# Reshaping a minibinder against a Nocardioides acyl carrier protein

The starting design was a helical minibinder of 81 residues, modelled against an acyl carrier protein from Nocardioides. Every structure and binding outcome described here was computed, not measured.

Target: MTENGRERIERILVQEWSELLPEATVEPSSNIFALGAHSLMIGRIASRCRARHGIDLEFAAFFELPVIRDLARSAAERAAAS

Starting design: MSVKEKYEILKKLVPGLEKAKSKKVQFKMALAMIDAIKEIHKEDPSLAGELAKLLERVKKKGSEAVKNDPEARKKLEEALN

Modelled complex:
Amino acid sequence: MTENGRERIERILVQEWSELLPEATVEPSSNIFALGAHSLMIGRIASRCRARHGIDLEFAAFFELPVIRDLARSAAERAAAS
Amino acid sequence: MSVKEKYEILKKLVPGLEKAKSKKVQFKMALAMIDAIKEIHKEDPSLAGELAKLLERVKKKGSEAVKNDPEARKKLEEALN
Repeated sequence: MTENGRERIERILVQEWSELLPEATVEPSSNIFALGAHSLMIGRIASRCRARHGIDLEFAAFFELPVIRDLARSAAERAAAS
Repeated sequence: MSVKEKYEILKKLVPGLEKAKSKKVQFKMALAMIDAIKEIHKEDPSLAGELAKLLERVKKKGSEAVKNDPEARKKLEEALN
């Protein structure tokens, strides 16, 4: 259950970041700041995750866990602990 | 992304900075938000008053985060120029 939720969030983050950074190769192991992300992009990603996928991600979490896989794992664990 | 959308995003980021638990994260967020404030101000100078209010909140948390780190404090002050 947690692993399925983690895989879903991971895939969504890769998809959304790939759309905003079309010249980058975005992978689960990617650090978003190494890819060139900035704060307004993060805000847009958080908004899209909520609107498109029903996923609530805190803005600070992107700075705490800038590697996509790590953020996805954390988000899935929070959702499971509700 | 329109300047109005950028401003609305910025307003949502400030509470996130204030809730951040790590001084290292607070510092990184503060620098990134100062850059965003400068960008928005350049695009729409009429927002200067509203941006100044947000900048004071960012500066408060950023300064607290770096008060014991002279190199980070210098970088924060340079960004505020």

The binder faced the target with its first two helices. At its N-terminus and along helix 1, M1, K6 and I9 lay against target L40, with M1 and I9 also reaching R44 and I9 covering G43. Binder E5 formed a salt bridge with target R44, K12 and L13 met target F59, and L13 also touched S39. From helix 2, V25, M29 and A32 gathered around target F63, while A36 met target L40.

Each variant carried one or two swaps and was compared with the template, meaning the best design up to that point. Swaps always refer to binder residues.

## 1. A32K

A32, in helix 2, rested against target F63 and made a backbone hydrogen bond to target S39. With lysine there, the design ranked far worse, and no reliable bound arrangement emerged. Such a close approach probably leaves little room for a long, charged side chain.

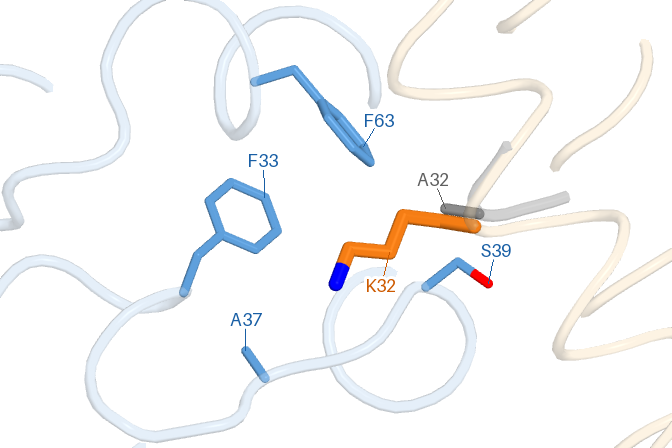
A32K near target F33, A37, S39 and F63, with the old side chain gray, the new one orange and target residues blue. These views use one predicted model apiece and draw its polar contacts as dashes; the description keeps to bonds found in a majority of the models.

## 2. L13K

L13, in helix 1, lay against target S39 and F59. The lysine variant was a much poorer predicted binder and could not be placed with confidence. Leucine suits an aromatic neighbor, whereas lysine would likely have to shed water from its charge without gaining a partner.

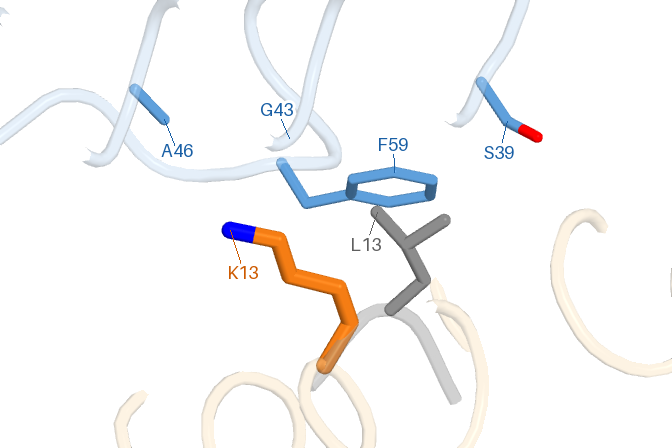
L13K with target S39, G43, A46 and F59.

## 3. M29R + E39N

Both sites were in helix 2, where M29 touched target A60 and F63 and E39 only grazed target L40. Predicted affinity fell sharply, and the pose became uncertain. Putting a charge on a nonpolar patch makes M29R the likelier cause, although neither swap was tested alone.

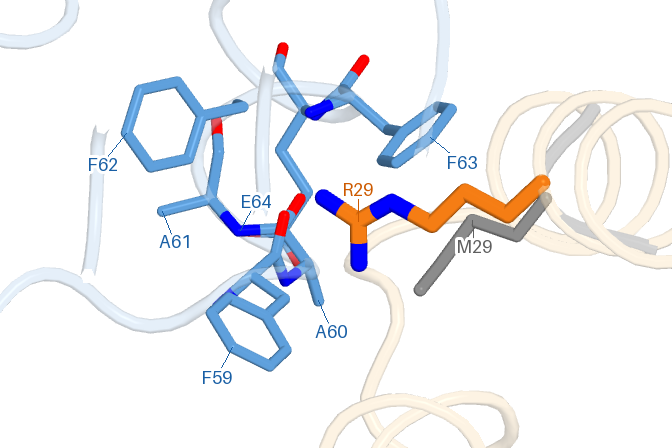
M29R, laid onto the earlier design's pose, with target F59, A60, F63 and their neighbors.

## 4. Q26I + E78A

Neither Q26 in helix 2 nor E78 in helix 4 had a consistent contact with the target. This variant ranked better and became the template. The new residues also stayed clear of the target, but binder K19 gained a salt bridge with target E58, while V25 lost touch with F63. The pair may have subtly changed how the helices sat, though the contacts do not show how.

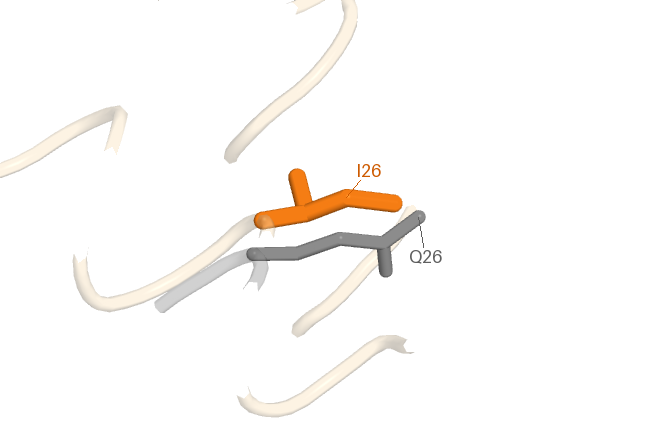
Q26I, with no target residue close enough to be drawn.

## 5. K59R

K59, in helix 3, made no lasting contact with the target. Arginine was predicted to be tolerated, ranking about level, and the template was kept. It found no partner either, as one might expect when a charge is conserved away from the interface.

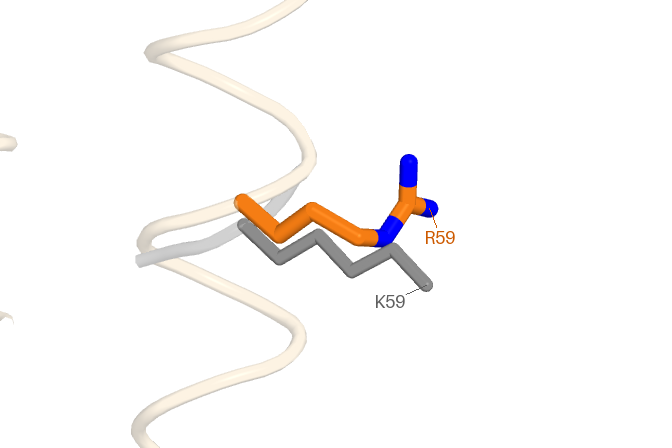
K59R, with no target residue near enough to show.

## 6. K19R

K19, in helix 1, formed the salt bridge with E58 in a target loop. The arginine variant was a better predicted binder and took over as the template. The bridge persisted, and arginine's broad guanidinium group, which can offer a carboxylate paired hydrogen bonds, may have suited it better.

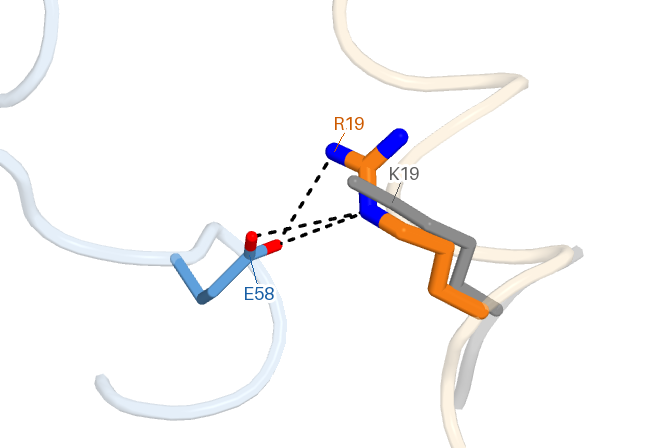
K19R with target E58.

## 7. I9E + V25D

I9 in helix 1 spanned target L40, G43 and R44, while V25 in helix 2 met target A60 and E64. The pair was predicted to be severely damaging, leaving no trustworthy pose. Either could be responsible, since glutamate replaced a central hydrophobic side chain and aspartate brought a like charge toward target E64.

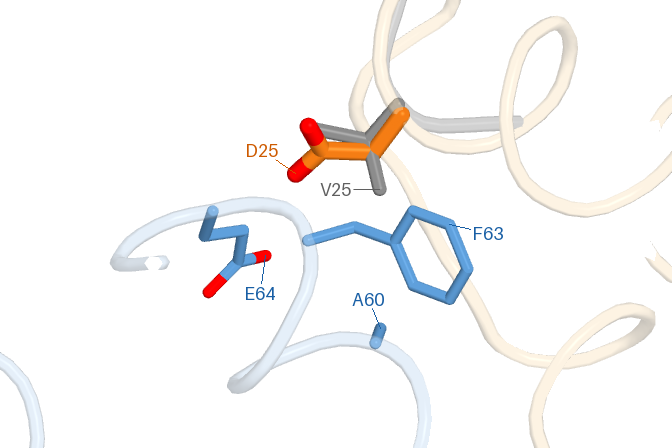
V25D, laid onto the earlier design's pose, with target A60, F63 and E64.

## 8. E5K

E5, in helix 1, was paired with target R44. Reversing its charge gave a design predicted to bind much more weakly. K5 made no stable contact, and beyond losing the bridge, it probably set up repulsion with the arginine.

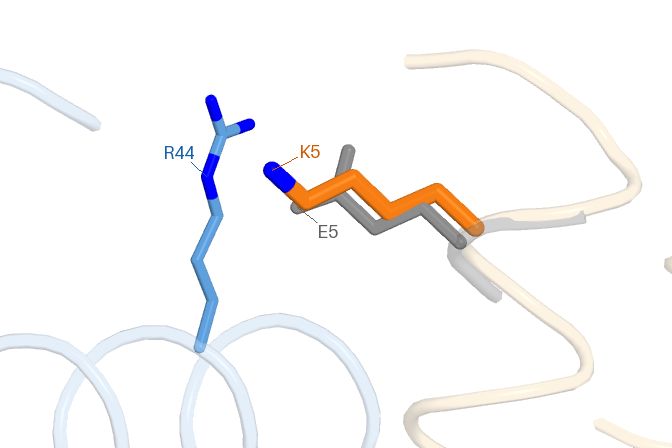
E5K with target R44.

## 9. I9D + L13F

These helix 1 neighbors covered adjoining target surfaces, I9 at L40, G43 and R44, and L13 at S39 and F59. The variant ranked far worse and had no dependable placement. Aspartate may have been a poor match for the nonpolar surface, phenylalanine may have been too bulky, or both.

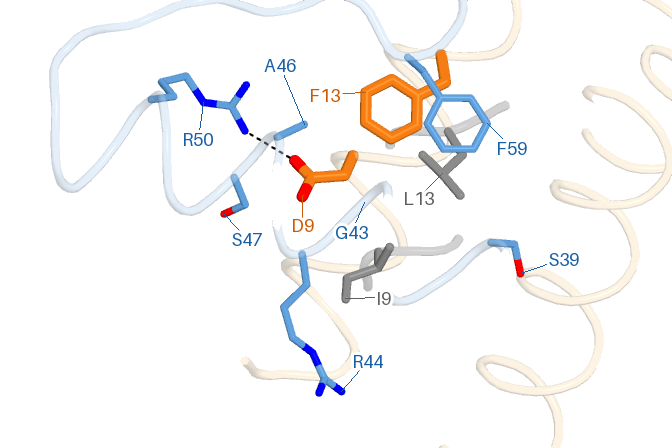
L13F and I9D among target residues including S39, G43, R44 and F59.

## 10. K4Q

K4, early in helix 1, had no regular partner on the target. Predicted affinity was essentially unchanged with glutamine, so the template stood. Q4 did not engage the target either, suggesting that this charge mattered little.

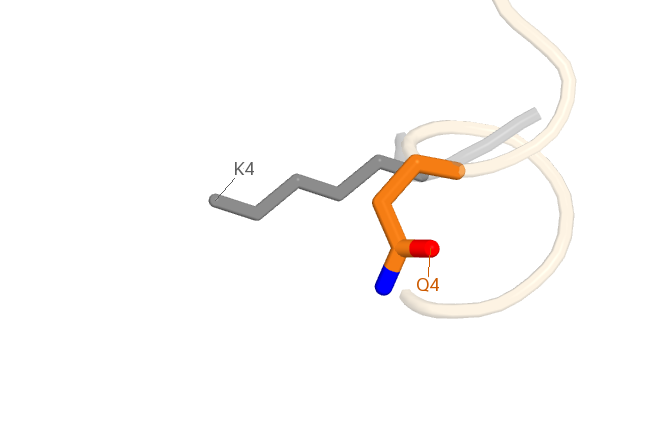
K4Q, with no target residue within drawing range.

## 11. V25E + A36I

In helix 2, V25 touched target A60 and E64, and A36 sat against target L40. Together the swaps made a far poorer predicted binder whose position was unresolved. An acid again faced target E64, while isoleucine may have crowded a space that alanine fitted. Their effects cannot be separated.

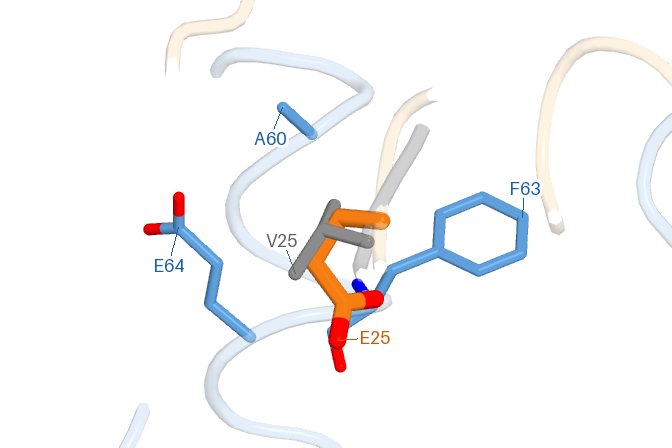
V25E with target A60, F63 and E64.

## 12. K6Q + A20R

K6 in helix 1 leaned on target L40, and A20, in the following loop, just brushed target A60. Predicted affinity was much lower, with no convincing pose. Glutamine offers less hydrocarbon than lysine's stem to lay against leucine, and arginine may not have fitted at the loop, but both explanations are tentative.

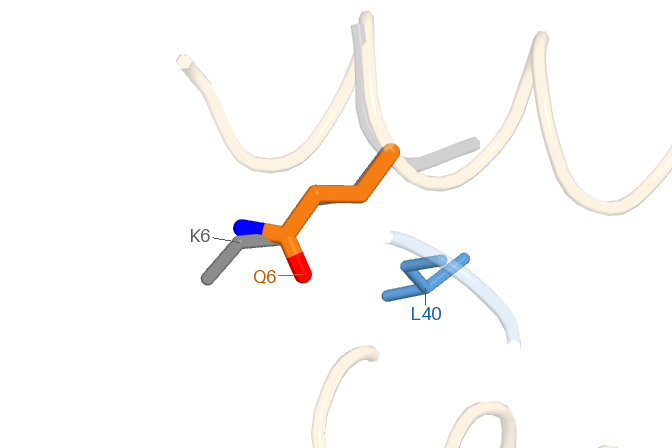
K6Q, laid onto the earlier design's pose, with target L40.

## 13. I9Q + R19K

Within helix 1, I9 contacted target L40, G43 and R44, and R19 bridged to target E58. This combination ranked far worse. Q9 still reached L40 and G43 but not R44, and K19 had no steady partner. The bridge from binder E5 to R44 also vanished, binder K28 left F63, and V25 traded A60 for F63.

Lysine at 19 had served in an earlier template, which casts more suspicion on the polar Q9, though the reversion may have contributed.

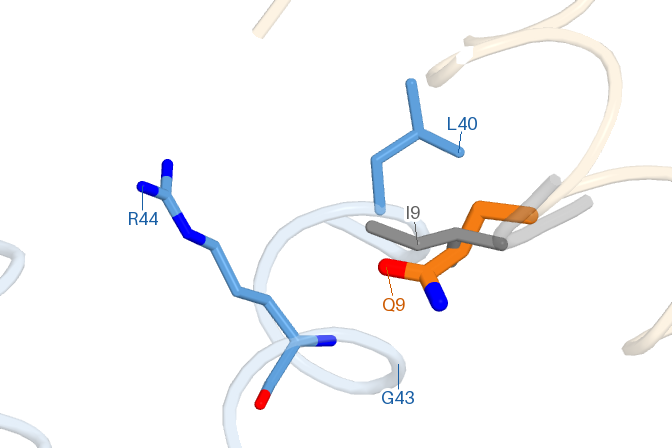
I9Q with target L40, G43 and R44.

## 14. I9F + A36N

I9 and A36 approached target L40 from helices 1 and 2 respectively, with I9 also covering G43 and R44. The variant was predicted to bind far more weakly, and its pose was unreliable. Phenylalanine kept position 9 hydrophobic but may have had the wrong shape, while asparagine added bulk and polarity beside the target's leucine.

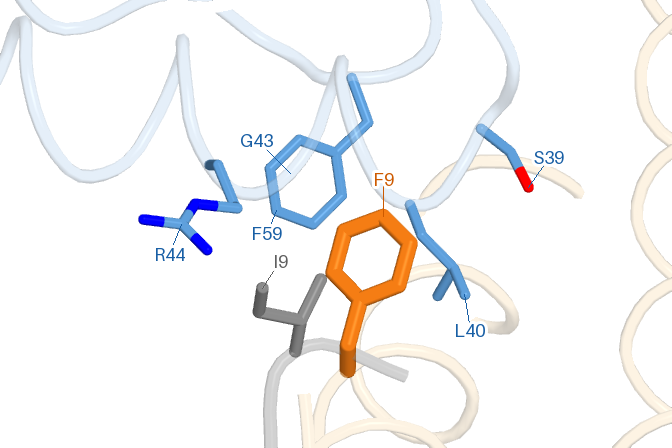
I9F with target S39, L40, G43, R44 and F59.

## 15. L13D

L13 lay in helix 1 against target S39 and F59. Aspartate was predicted to be very damaging. D13 kept only F59, and helix 2 loosened too: V25 lost target A60, K28 lost F63, and A32 lost its hydrogen bond to S39. With both charges faring badly on their own, this position appears to need a nonpolar side chain that helps seat both helices.

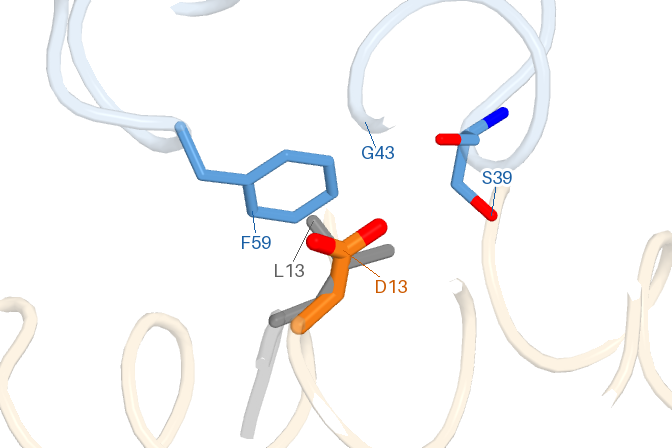
L13D with target S39, G43 and F59.

## 16. E5D + G16A

In helix 1, E5 bridged to target R44 and G16 skimmed target E58 and F59. The variant ranked worse, even though D5 kept the bridge and A16 made fuller contact with F59. The contacts do not account for the decline, although the added methyl group may have nudged a close fit.

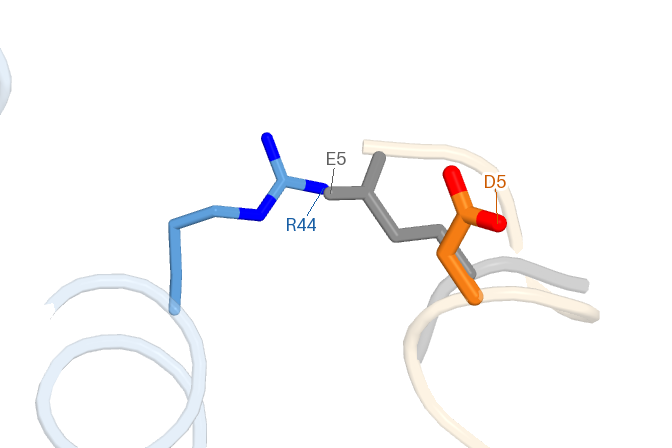
E5D with target R44.

## 17. M1L + A20Y

M1, at the N-terminus, rested on target L40 and R44, while the loop residue A20 lightly touched target A60. The result was a much poorer predicted binder with no settled pose. Position 20 had again received a large side chain, hinting at limited room, but branched leucine may also have fitted less well than flexible methionine.

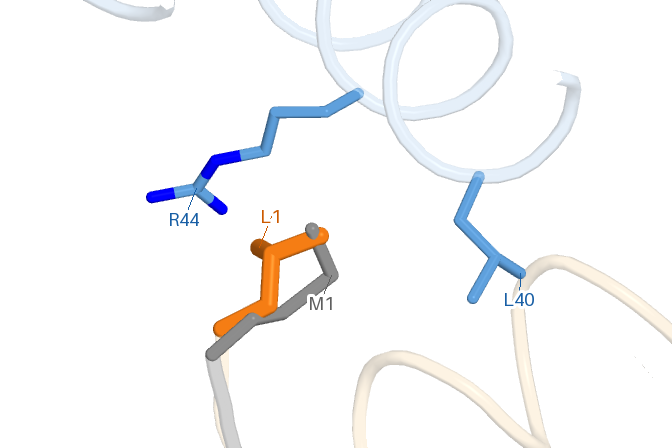
M1L with target L40 and R44.

## 18. E5D + L10A

E5 held the salt bridge to target R44, and L10, also in helix 1, made only glancing contact with target L40. The pair was predicted to be advantageous and became the template. D5 had no consistent contact, and A10 still only grazed L40, so the contacts leave the gain unexplained.

Since E5D also appeared in a variant that ranked worse, L10A may have helped, but it was never tested alone. The bridge seemed dispensable here, which supports repulsion as the trouble with E5K.

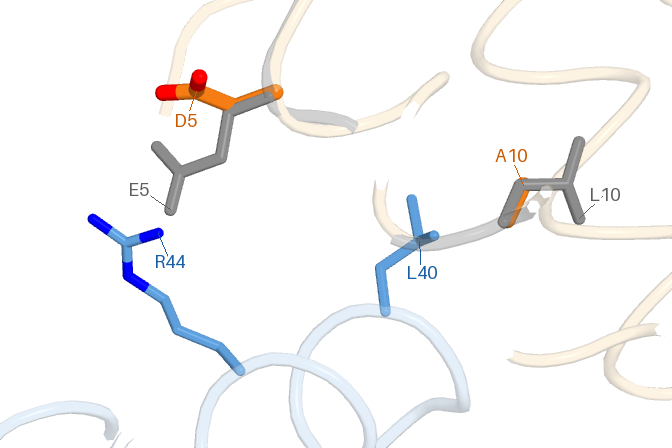
E5D and L10A with target L40 and R44.

## What the target wants from a binder

The best design carried E5D + L10A + K19R + Q26I + E78A. It ranked far better than the start and had a confidently predicted interface.

Final design: MSVKDKYEIAKKLVPGLERAKSKKVIFKMALAMIDAIKEIHKEDPSLAGELAKLLERVKKKGSEAVKNDPEARKKLEAALN

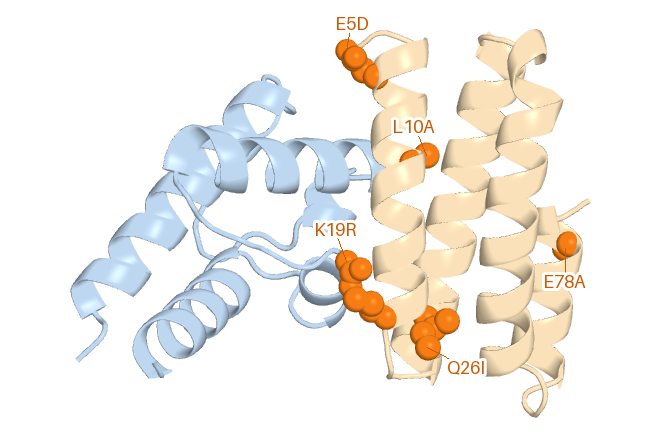
The whole final complex, with the target pale blue, the binder pale orange and side chains that differ from the start as orange spheres.

The predictions favor a close-fitting, nonpolar core. Binder I9 covered target L40, G43 and R44, L13 covered S39, G43 and F59, and M29 covered F59, A60 and F63, with binder M33 and K28 adding contacts to F59 and F63 respectively. Medium-sized hydrophobic side chains look best at 9, 13 and 29, and charges there are best avoided. The evidence is firmest at 13, since 9 and 29 were only changed in pairs.

Small residues appear to suit the tight spots: A32, hydrogen-bonded through its backbone to target S39, and, less certainly, A36 against target L40. Paired swaps also argue tentatively for keeping M1, K6, G16 and A20.

Around the edge, the predictions favor arginine at 19 facing target E58, and an acidic residue rather than lysine at 5 near target R44, even without a steady salt bridge. At 25, beside target E64, they lean toward valine and away from acids.